# Mutations in a minibinder against a cupin type-2 domain-containing protein

The target was a bacterial cupin type-2 domain-containing protein.

Target sequence: MPNRIDRDLEVELHDVFHVQQVTRDTPIEEAVGADLVTMESGQSSQTHRHNFSETVLFFLGGEATVFINDAPHAVSAGDRILIHKAEYHSVATSAVSGCSFLSVQTPPILSKATGFRDLEWREGGSAARD

Starting minibinder sequence: SSIVEILEAVIEILRLASESNSEEDLREFRRLVEEADPIALDIADTILSMLISRTPPRDPRRRATLRSQQKVVRERMRELARERRRRH

Folding the sequences together gives this model.
């Protein structure tokens, strides 16, 4: 297993997130899942949650709004935000700036052994009904 | 440092923090921490806290090891913070 991150790590598109799995095939892959994520400007992710993992987002570039249970949190490079288990969240960028962040989850959301992914979409992701 | 270099440093710091301590491993850990970008130290510190919180009570040796290595990381972060204040 190499001690260096390969710069040509495969970029996977998940919703509006361009994702590179940084911890895959490293000695720590079972303890922590970390993804380098970029979003283009003018995008809004679908709302989702992780029921068994805590998430920390470390913003590395640009600006974004992270919605946690529909409450907005403005973030930019240098900020971090904690998302607790089962909290619905989404990320949106303005028309003028994309963003990049490291998404860290403990435990990892993808089980390599079973293929289970701890990912739950909120159907509709829209304004609440009366 | 580039984002690739930052993430490489984080992964190596976490690997060495988690493994058995030879004198060589301890020297390499301290070298990595001394040379690391402040962003890498900040990320490593956060992940170490997450790993410590998940270490079961019946494994106190692993928890103590992780806390000891986190202390080294945090001492370096404080040193760098003092240097930044003196320059500004």
């Amino acid at each position: 297993m190499p001690n260096r991150i390969d710069r040509d790590l495969e970029v996977e598109l998940h919703d509006v997130f361009h994702v590179q799995q940084v911890t895959r095939d490293t000695p720590i892959e079972e303890a922590v899942g970390a993804d380098l994520v970029t979003m283009e400007s003018g995008q809004s992710s679908q709302t989702h949650r992780h029921n068994f993992s805590e998430t920390v987002l470390f913003f590395l570039g640009g600006e974004a709004t992270v919605f946690i249970n529909d409450a907005p949190h403005a973030v930019s490079a240098g900020d971090r935000i904690l998302i607790h288990k089962a909290e619905y969240h989404s990320v949106a960028t303005s028309a003028v700036s994309g963003c990049s962040f490291l998404s860290v989850q403990t435990p990892p959301i993808l089980s390599k052994a079973t293929g289970f992914r701890d990912l739950e979409w909120r159907e509709g992701g829209s304004a609440a009904r009366d | 440092s580039s984002i690739v270099e930052i993430l490489e440093a984080v992964i190596e710091i976490l690997r060495l923090a988690s493994e058995s301590n030879s004198e060589e491993d301890l020297r390499e850990f301290r070298r990595l921490v001394e040379e690391a970008d402040p962003i890498a130290l900040d990320i490593a510190d956060t992940i170490l806290s997450m790993l410590i919180s998940r270490t079961p009570p019946r494994d106190p040796r692993r928890r103590a090891t992780l806390r000891s290595q986190q202390k080294v990381v945090r001492e370096r972060m404080r040193e760098l913070a003092r240097e930044r204040r003196r320059r500004h």

All structures and binding effects here are model predictions, and experiments might show something different.

1. R15M, in the binder's first helix, left predicted binding about the same. Neither the starting design nor this candidate could be placed reliably on the target, so there were no contacts to compare. The starting design remained the parent sequence.

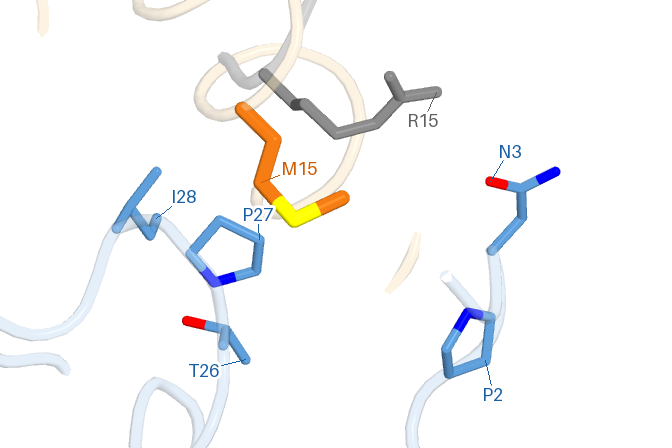
R15M near target Pro2, Asn3, Thr26, Pro27 and Ile28, with the old side chain in gray, the new one in orange and target residues in blue. Throughout, dashed lines are the polar contacts of just the one model drawn; the text goes by what most predictions agree on, which may be fewer bonds.

2. With L14I, also in helix 1, the binder was predicted to bind more tightly. It now took up a well-defined position, with Ile14 against target Ile28. Isoleucine branches closer to the backbone than leucine, a shape that may have fitted this hydrophobic loop residue better. This candidate became the parent sequence.

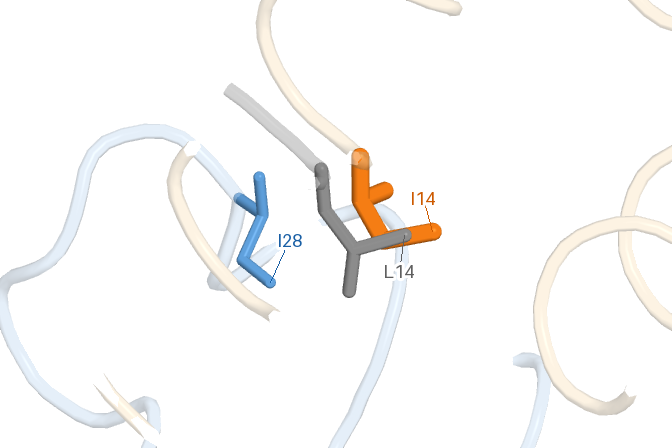
L14I beside target Ile28.

3. A candidate combining I3S, R15E and I47L was predicted to bind more weakly. Ser3 kept the contact with target Leu60 and added a hydrogen bond to target Ser100. Arg15 had rested on target Pro27, whereas Glu15 only grazed target Arg4. In helix 3, Leu47 still met target Val32 and Val104. The binder also shifted, separating its Thr46 from target Val56, and no single mutation could be blamed.

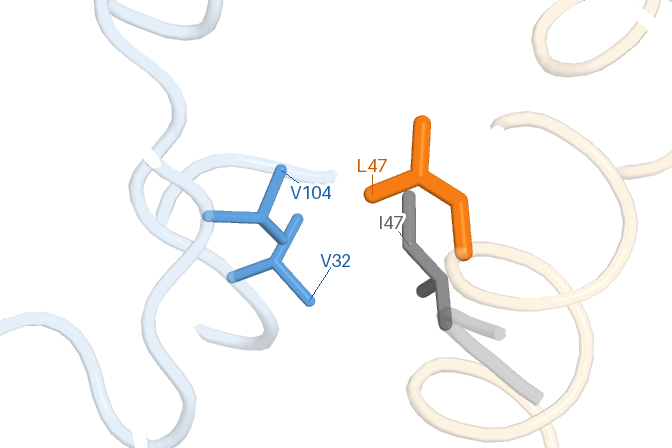
I47L with target Val32 and Val104.

4. Together, I11T, I14L and T46M gave a binder predicted to bind much more weakly. In the parent sequence, Ile11 had touched target Ile5, Thr26 and Ile28, while Thr46 lay on target Val56 and Phe58 and hydrogen-bonded to Arg80. The candidate had no reliable placement. Undoing L14I may have contributed, as may the smaller, more polar residue at 11 or the loss of the hydroxyl at 46.

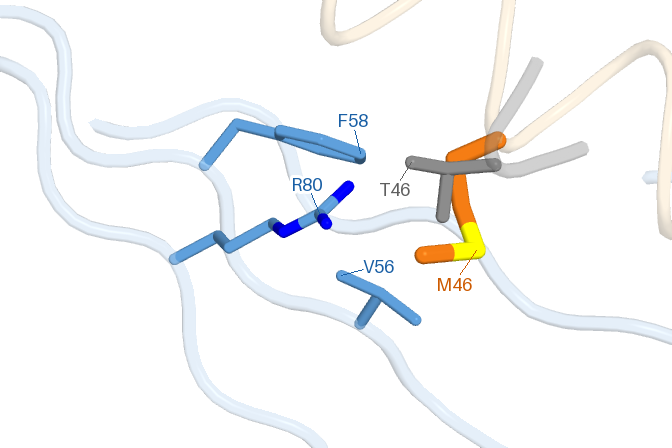
T46M with target Val56, Phe58 and Arg80.

5. The helix 3 mutant L51V was predicted to bind more weakly. Leu51 had covered target Ala31 and Val32, and with valine the binder's position became uncertain. The shorter side chain probably could not reach this hydrophobic patch as well.

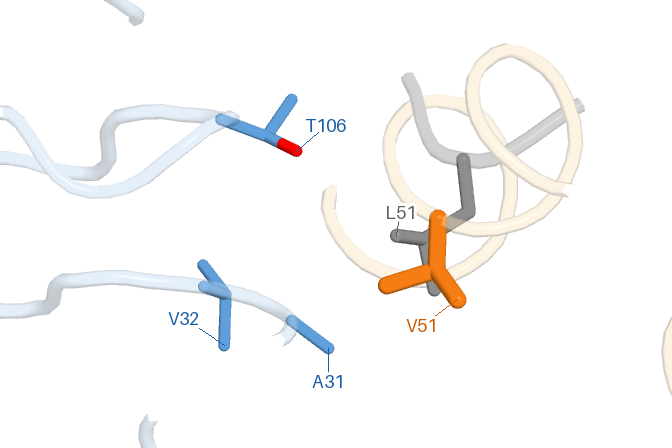
L51V near target Ala31, Val32 and Thr106.

6. M50H produced a candidate predicted to bind far more weakly. Met50 had stretched from helix 3 across target strand residues Glu54, Val56, Val104 and Thr106. No clear binding arrangement emerged with histidine, whose rigid, polar ring likely suited this surface less well than a flexible, nonpolar chain.

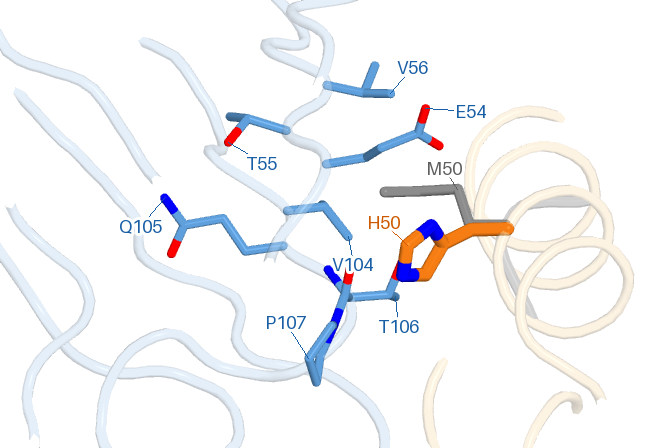
M50H overlaid on the parent sequence's pose, near target Glu54, Val56, Val104 and Thr106.

7. Carrying V4K, L7F and I47E, the binder was predicted to bind much more weakly. Val4 had only brushed target Ile5 and Arg7, but Leu7 had sat against target Val22 and Leu102, and Ile47 against target Val32 and Val104. The candidate lacked a dependable position. A bulky ring at 7 or a charge between two valines could explain this, though neither was tested alone.

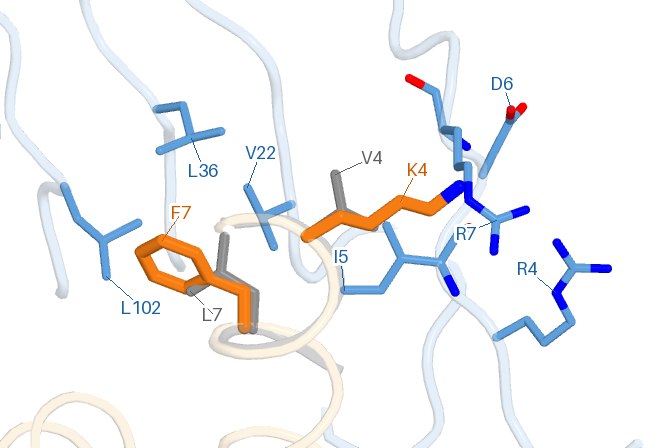
L7F and V4K overlaid on the parent sequence's pose, near target Ile5, Arg7, Val22 and Leu102.

8. The combination of E12Y, D42E and I43R was predicted to bind far more weakly. Glu12 had made no lasting contact, Asp42 had formed a salt bridge with target Arg80, and Ile43 had rested on target Phe58 and Leu102. The complex was now poorly defined. Arginine on that hydrophobic pair seemed the likeliest cause, although the longer acid at 42 might also have mattered.

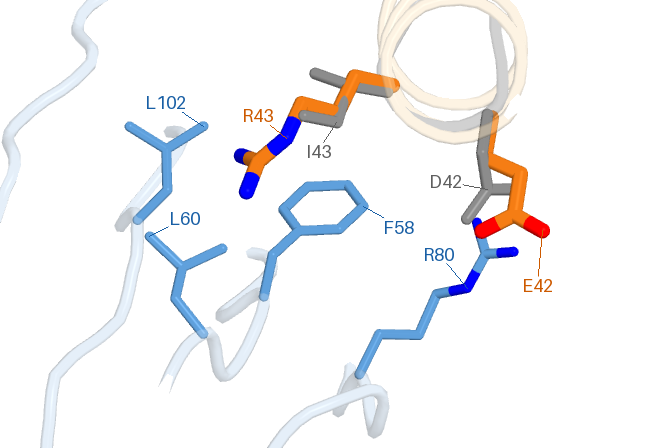
I43R and D42E overlaid on the parent sequence's pose, with target Phe58, Leu60, Arg80 and Leu102.

9. With L51E, the candidate was predicted to bind much more weakly. Leucine's contacts with target Ala31 and Val32 again gave way to an uncertain placement. The loss was larger than with valine, suggesting that this nonpolar patch tolerated a charge even less than a short side chain.

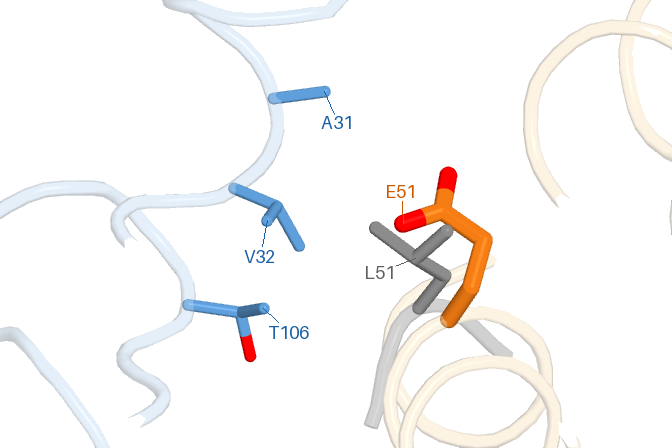
L51E near target Ala31, Val32 and Thr106.

10. L7I, I11L and I43F yielded a binder predicted to bind far more weakly. The original residues had all met hydrophobic target side chains, including Val22, Ile5 and Phe58 respectively. The replacements were also nonpolar, yet no settled arrangement remained, which pointed to a mismatch in shape at one or more sites.

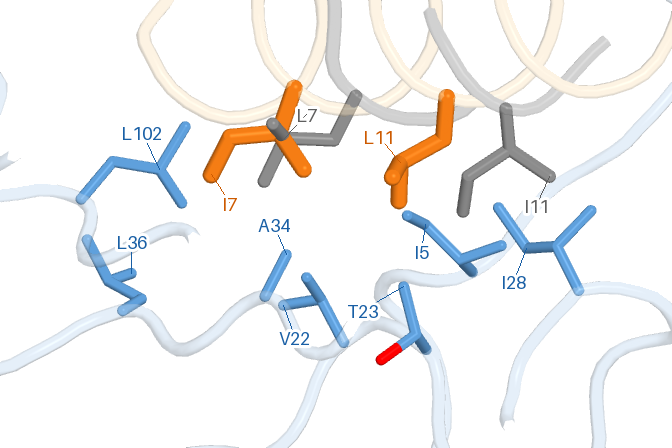
I11L and L7I among target Ile5, Val22, Ile28, Leu36 and Leu102.

11. The helix 1 mutant I11Q was predicted to bind much more tightly. Where Ile11 had contacted target Ile5, Thr26 and Ile28, Gln11 lay against target Val22. The binder shifted, bringing its Ser18, Asp42 and Met50 onto target Pro27, Phe58 and Val32 respectively, while its Leu7, Arg15 and Ile47 left target Val22, Pro27 and Val104. Glutamine's longer, polar-tipped chain may have allowed better seating along the target's loops. This became the parent sequence.

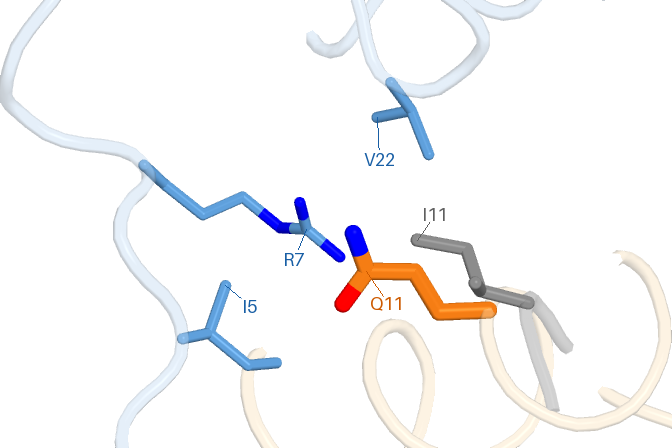
I11Q with target Ile5, Arg7 and Val22, the earlier binder overlaid on the new pose.

12. After R54Q in helix 3, the binder was predicted to bind far more weakly. Gln54 kept arginine's contact with target Ala31 and added a hydrogen bond to target Thr106, while binder Arg15 reached target Asn3. These contacts did not explain the loss, though arginine's length or charge may have mattered.

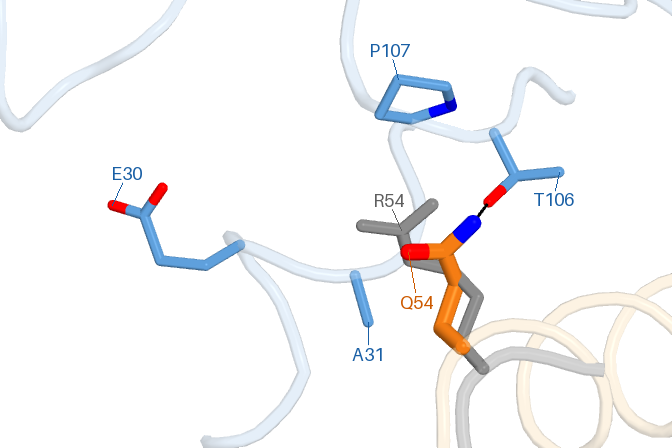
R54Q with target Glu30, Ala31, Thr106 and Pro107.

13. L16I made no appreciable difference to predicted binding. Neither side chain at this helix 1 position engaged the target consistently, and the parent sequence was kept.

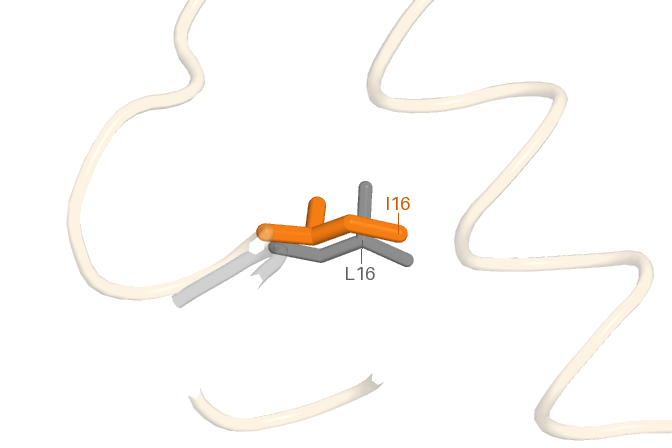
L16I, with no target residue close enough to draw.

14. The R15D candidate was predicted to bind more weakly. Neither Arg15 nor Asp15 held a persistent target contact, so the contacts offered no explanation. The reversal of charge or aspartate's poor fit in helices may have played a part.

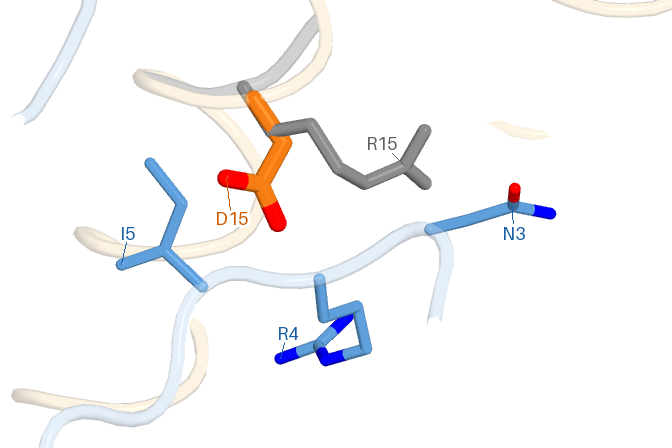
R15D near target Asn3, Arg4 and Ile5.

15. With L7I, I13L and Q69Y, the binder was predicted to bind more tightly. Leu7 had touched target Leu36, whereas Ile7 nestled among target Ile5, Val22 and Leu102. Binder Ile47 regained target Val104, and binder Glu19 replaced Ser18 against target Pro27. Positions 13 (helix 1) and 69 (helix 4) had no lasting contact before or after. L7I was thus a plausible contributor, but it was never isolated and had also been part of candidate 10. All three mutations entered the parent sequence.

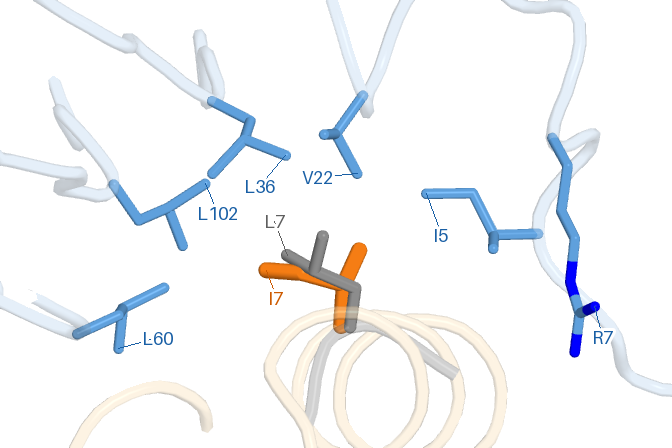
L7I among target Ile5, Val22, Leu36 and Leu102.

16. Predicted binding was essentially unchanged by E24A. This helix 2 position made no regular contact with the target as either glutamate or alanine, and the mutation was not kept.

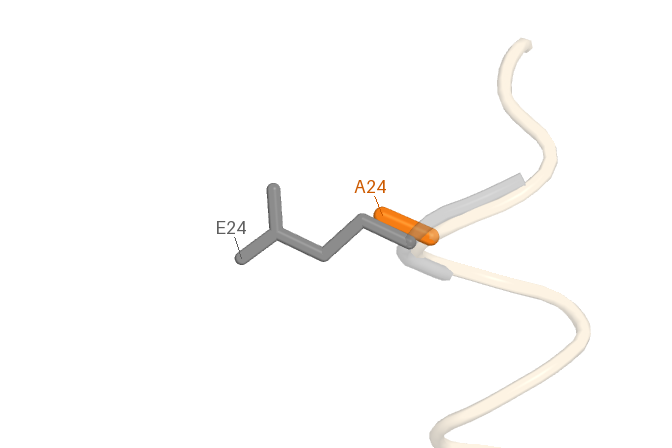
E24A, with no target residue in drawing range.

17. A candidate with R15D, I39Q and R67E was predicted to bind about as tightly as the parent sequence. In helix 3, Ile39 had only skimmed target Leu60 and Gly78, while Gln39 pressed against Leu60 and hydrogen-bonded to the target backbone at Phe59. Positions 15 and 67 remained without stable contacts. A gain at 39 might have offset the cost seen earlier for R15D, but this was not tested separately. None was carried forward.

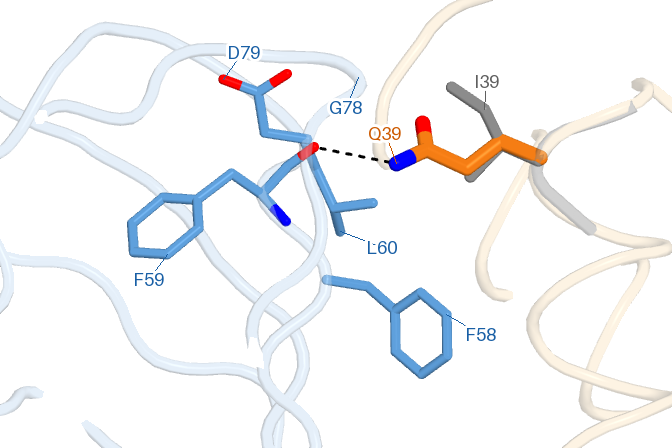
I39Q with target Phe58, Phe59, Leu60 and Gly78.

18. P57E, in a binder loop, had little effect on predicted binding. Neither the rigid proline nor the charged glutamate held on to the target, and the parent sequence stayed as it was.

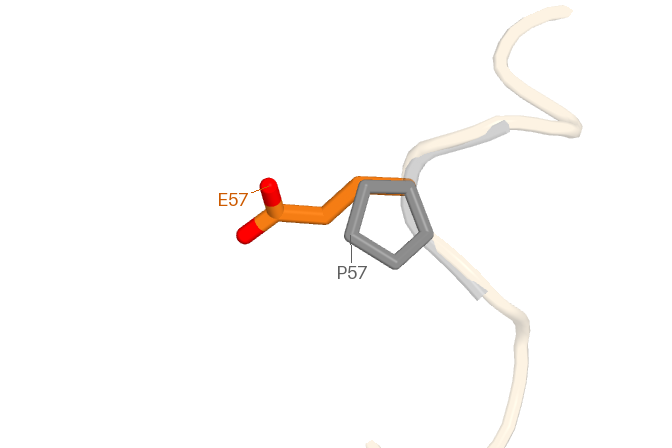
P57E, with no target residue near enough to show.

19. The H88Q mutant was predicted to bind about equally well. This residue, at the binder's C-terminus, had no sustained target contact in either form, and histidine was retained.

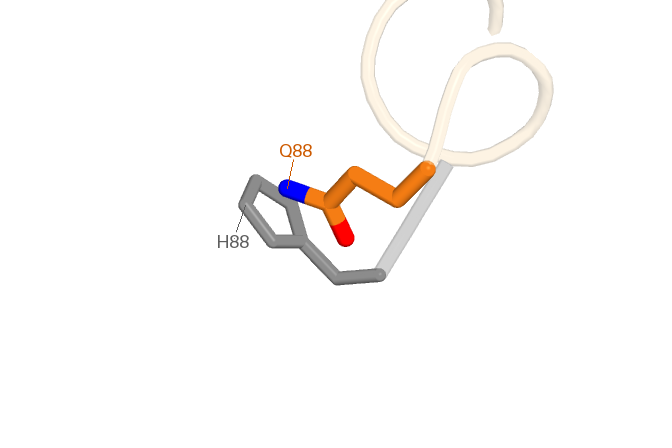
H88Q, with the earlier binder overlaid on the new pose and no target residue close enough to draw.

The best design overall was candidate 15, which carried L7I, I11Q, I13L, L14I and Q69Y. It was predicted to bind much more tightly than the starting design, through a well-defined interface.

Final sequence: SSIVEIIEAVQELIRLASESNSEEDLREFRRLVEEADPIALDIADTILSMLISRTPPRDPRRRATLRSYQKVVRERMRELARERRRRH

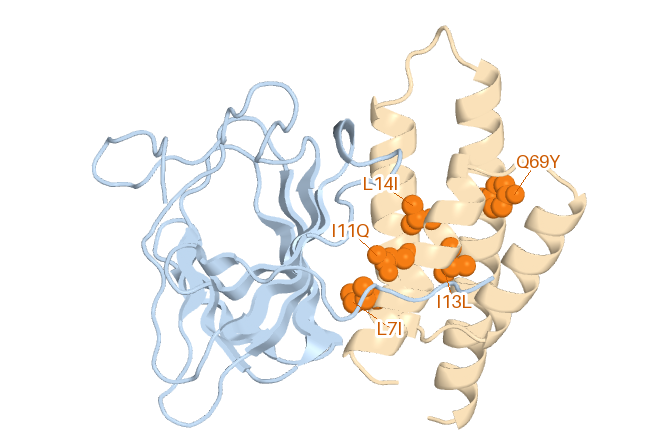
The final complex, with the target in pale blue, the binder in pale orange and side chains that differ from the start as orange spheres.

The predictions favored a largely hydrophobic face built from binder helices 1 and 3. On helix 1, this meant aliphatic residues at 3 and 7, with Ile3 on target Leu36 and Leu60, and Ile7 among target Ile5, Val22 and Leu102. Position 11 favored glutamine, which in the final model lay against target Ile5 and Val22 and hydrogen-bonded to the Val22 backbone. Binder Glu8 and Glu19 added contacts with target Arg4 and Pro27. Isoleucine at 14 first gave the binder a defined position, although it was not among the final contacts.

On helix 3, the predictions favored keeping the original residues. The nonpolar Ile43, Ile47, Met50 and Leu51 covered a target surface that included Phe58, Leu102, Val104, Val32 and Ile28, and the compact Thr46 sat on target Val56 and Phe58. Charged residues flanked this strip, with Asp42 paired to target Arg80 and Arg54 lying against target Ala31 and Pro107.

Single mutations argued against a shorter or acidic residue at binder position 51, histidine at 50, glutamine at 54 and aspartate at 15. Charges at 43 and 47 and aromatic rings at 7 and 43 also looked unfavorable, though only in combination with other mutations. Overall, the predictions favored closely fitting nonpolar side chains supported by a few well-placed polar ones, and an added hydrogen bond did not by itself ensure tighter predicted binding.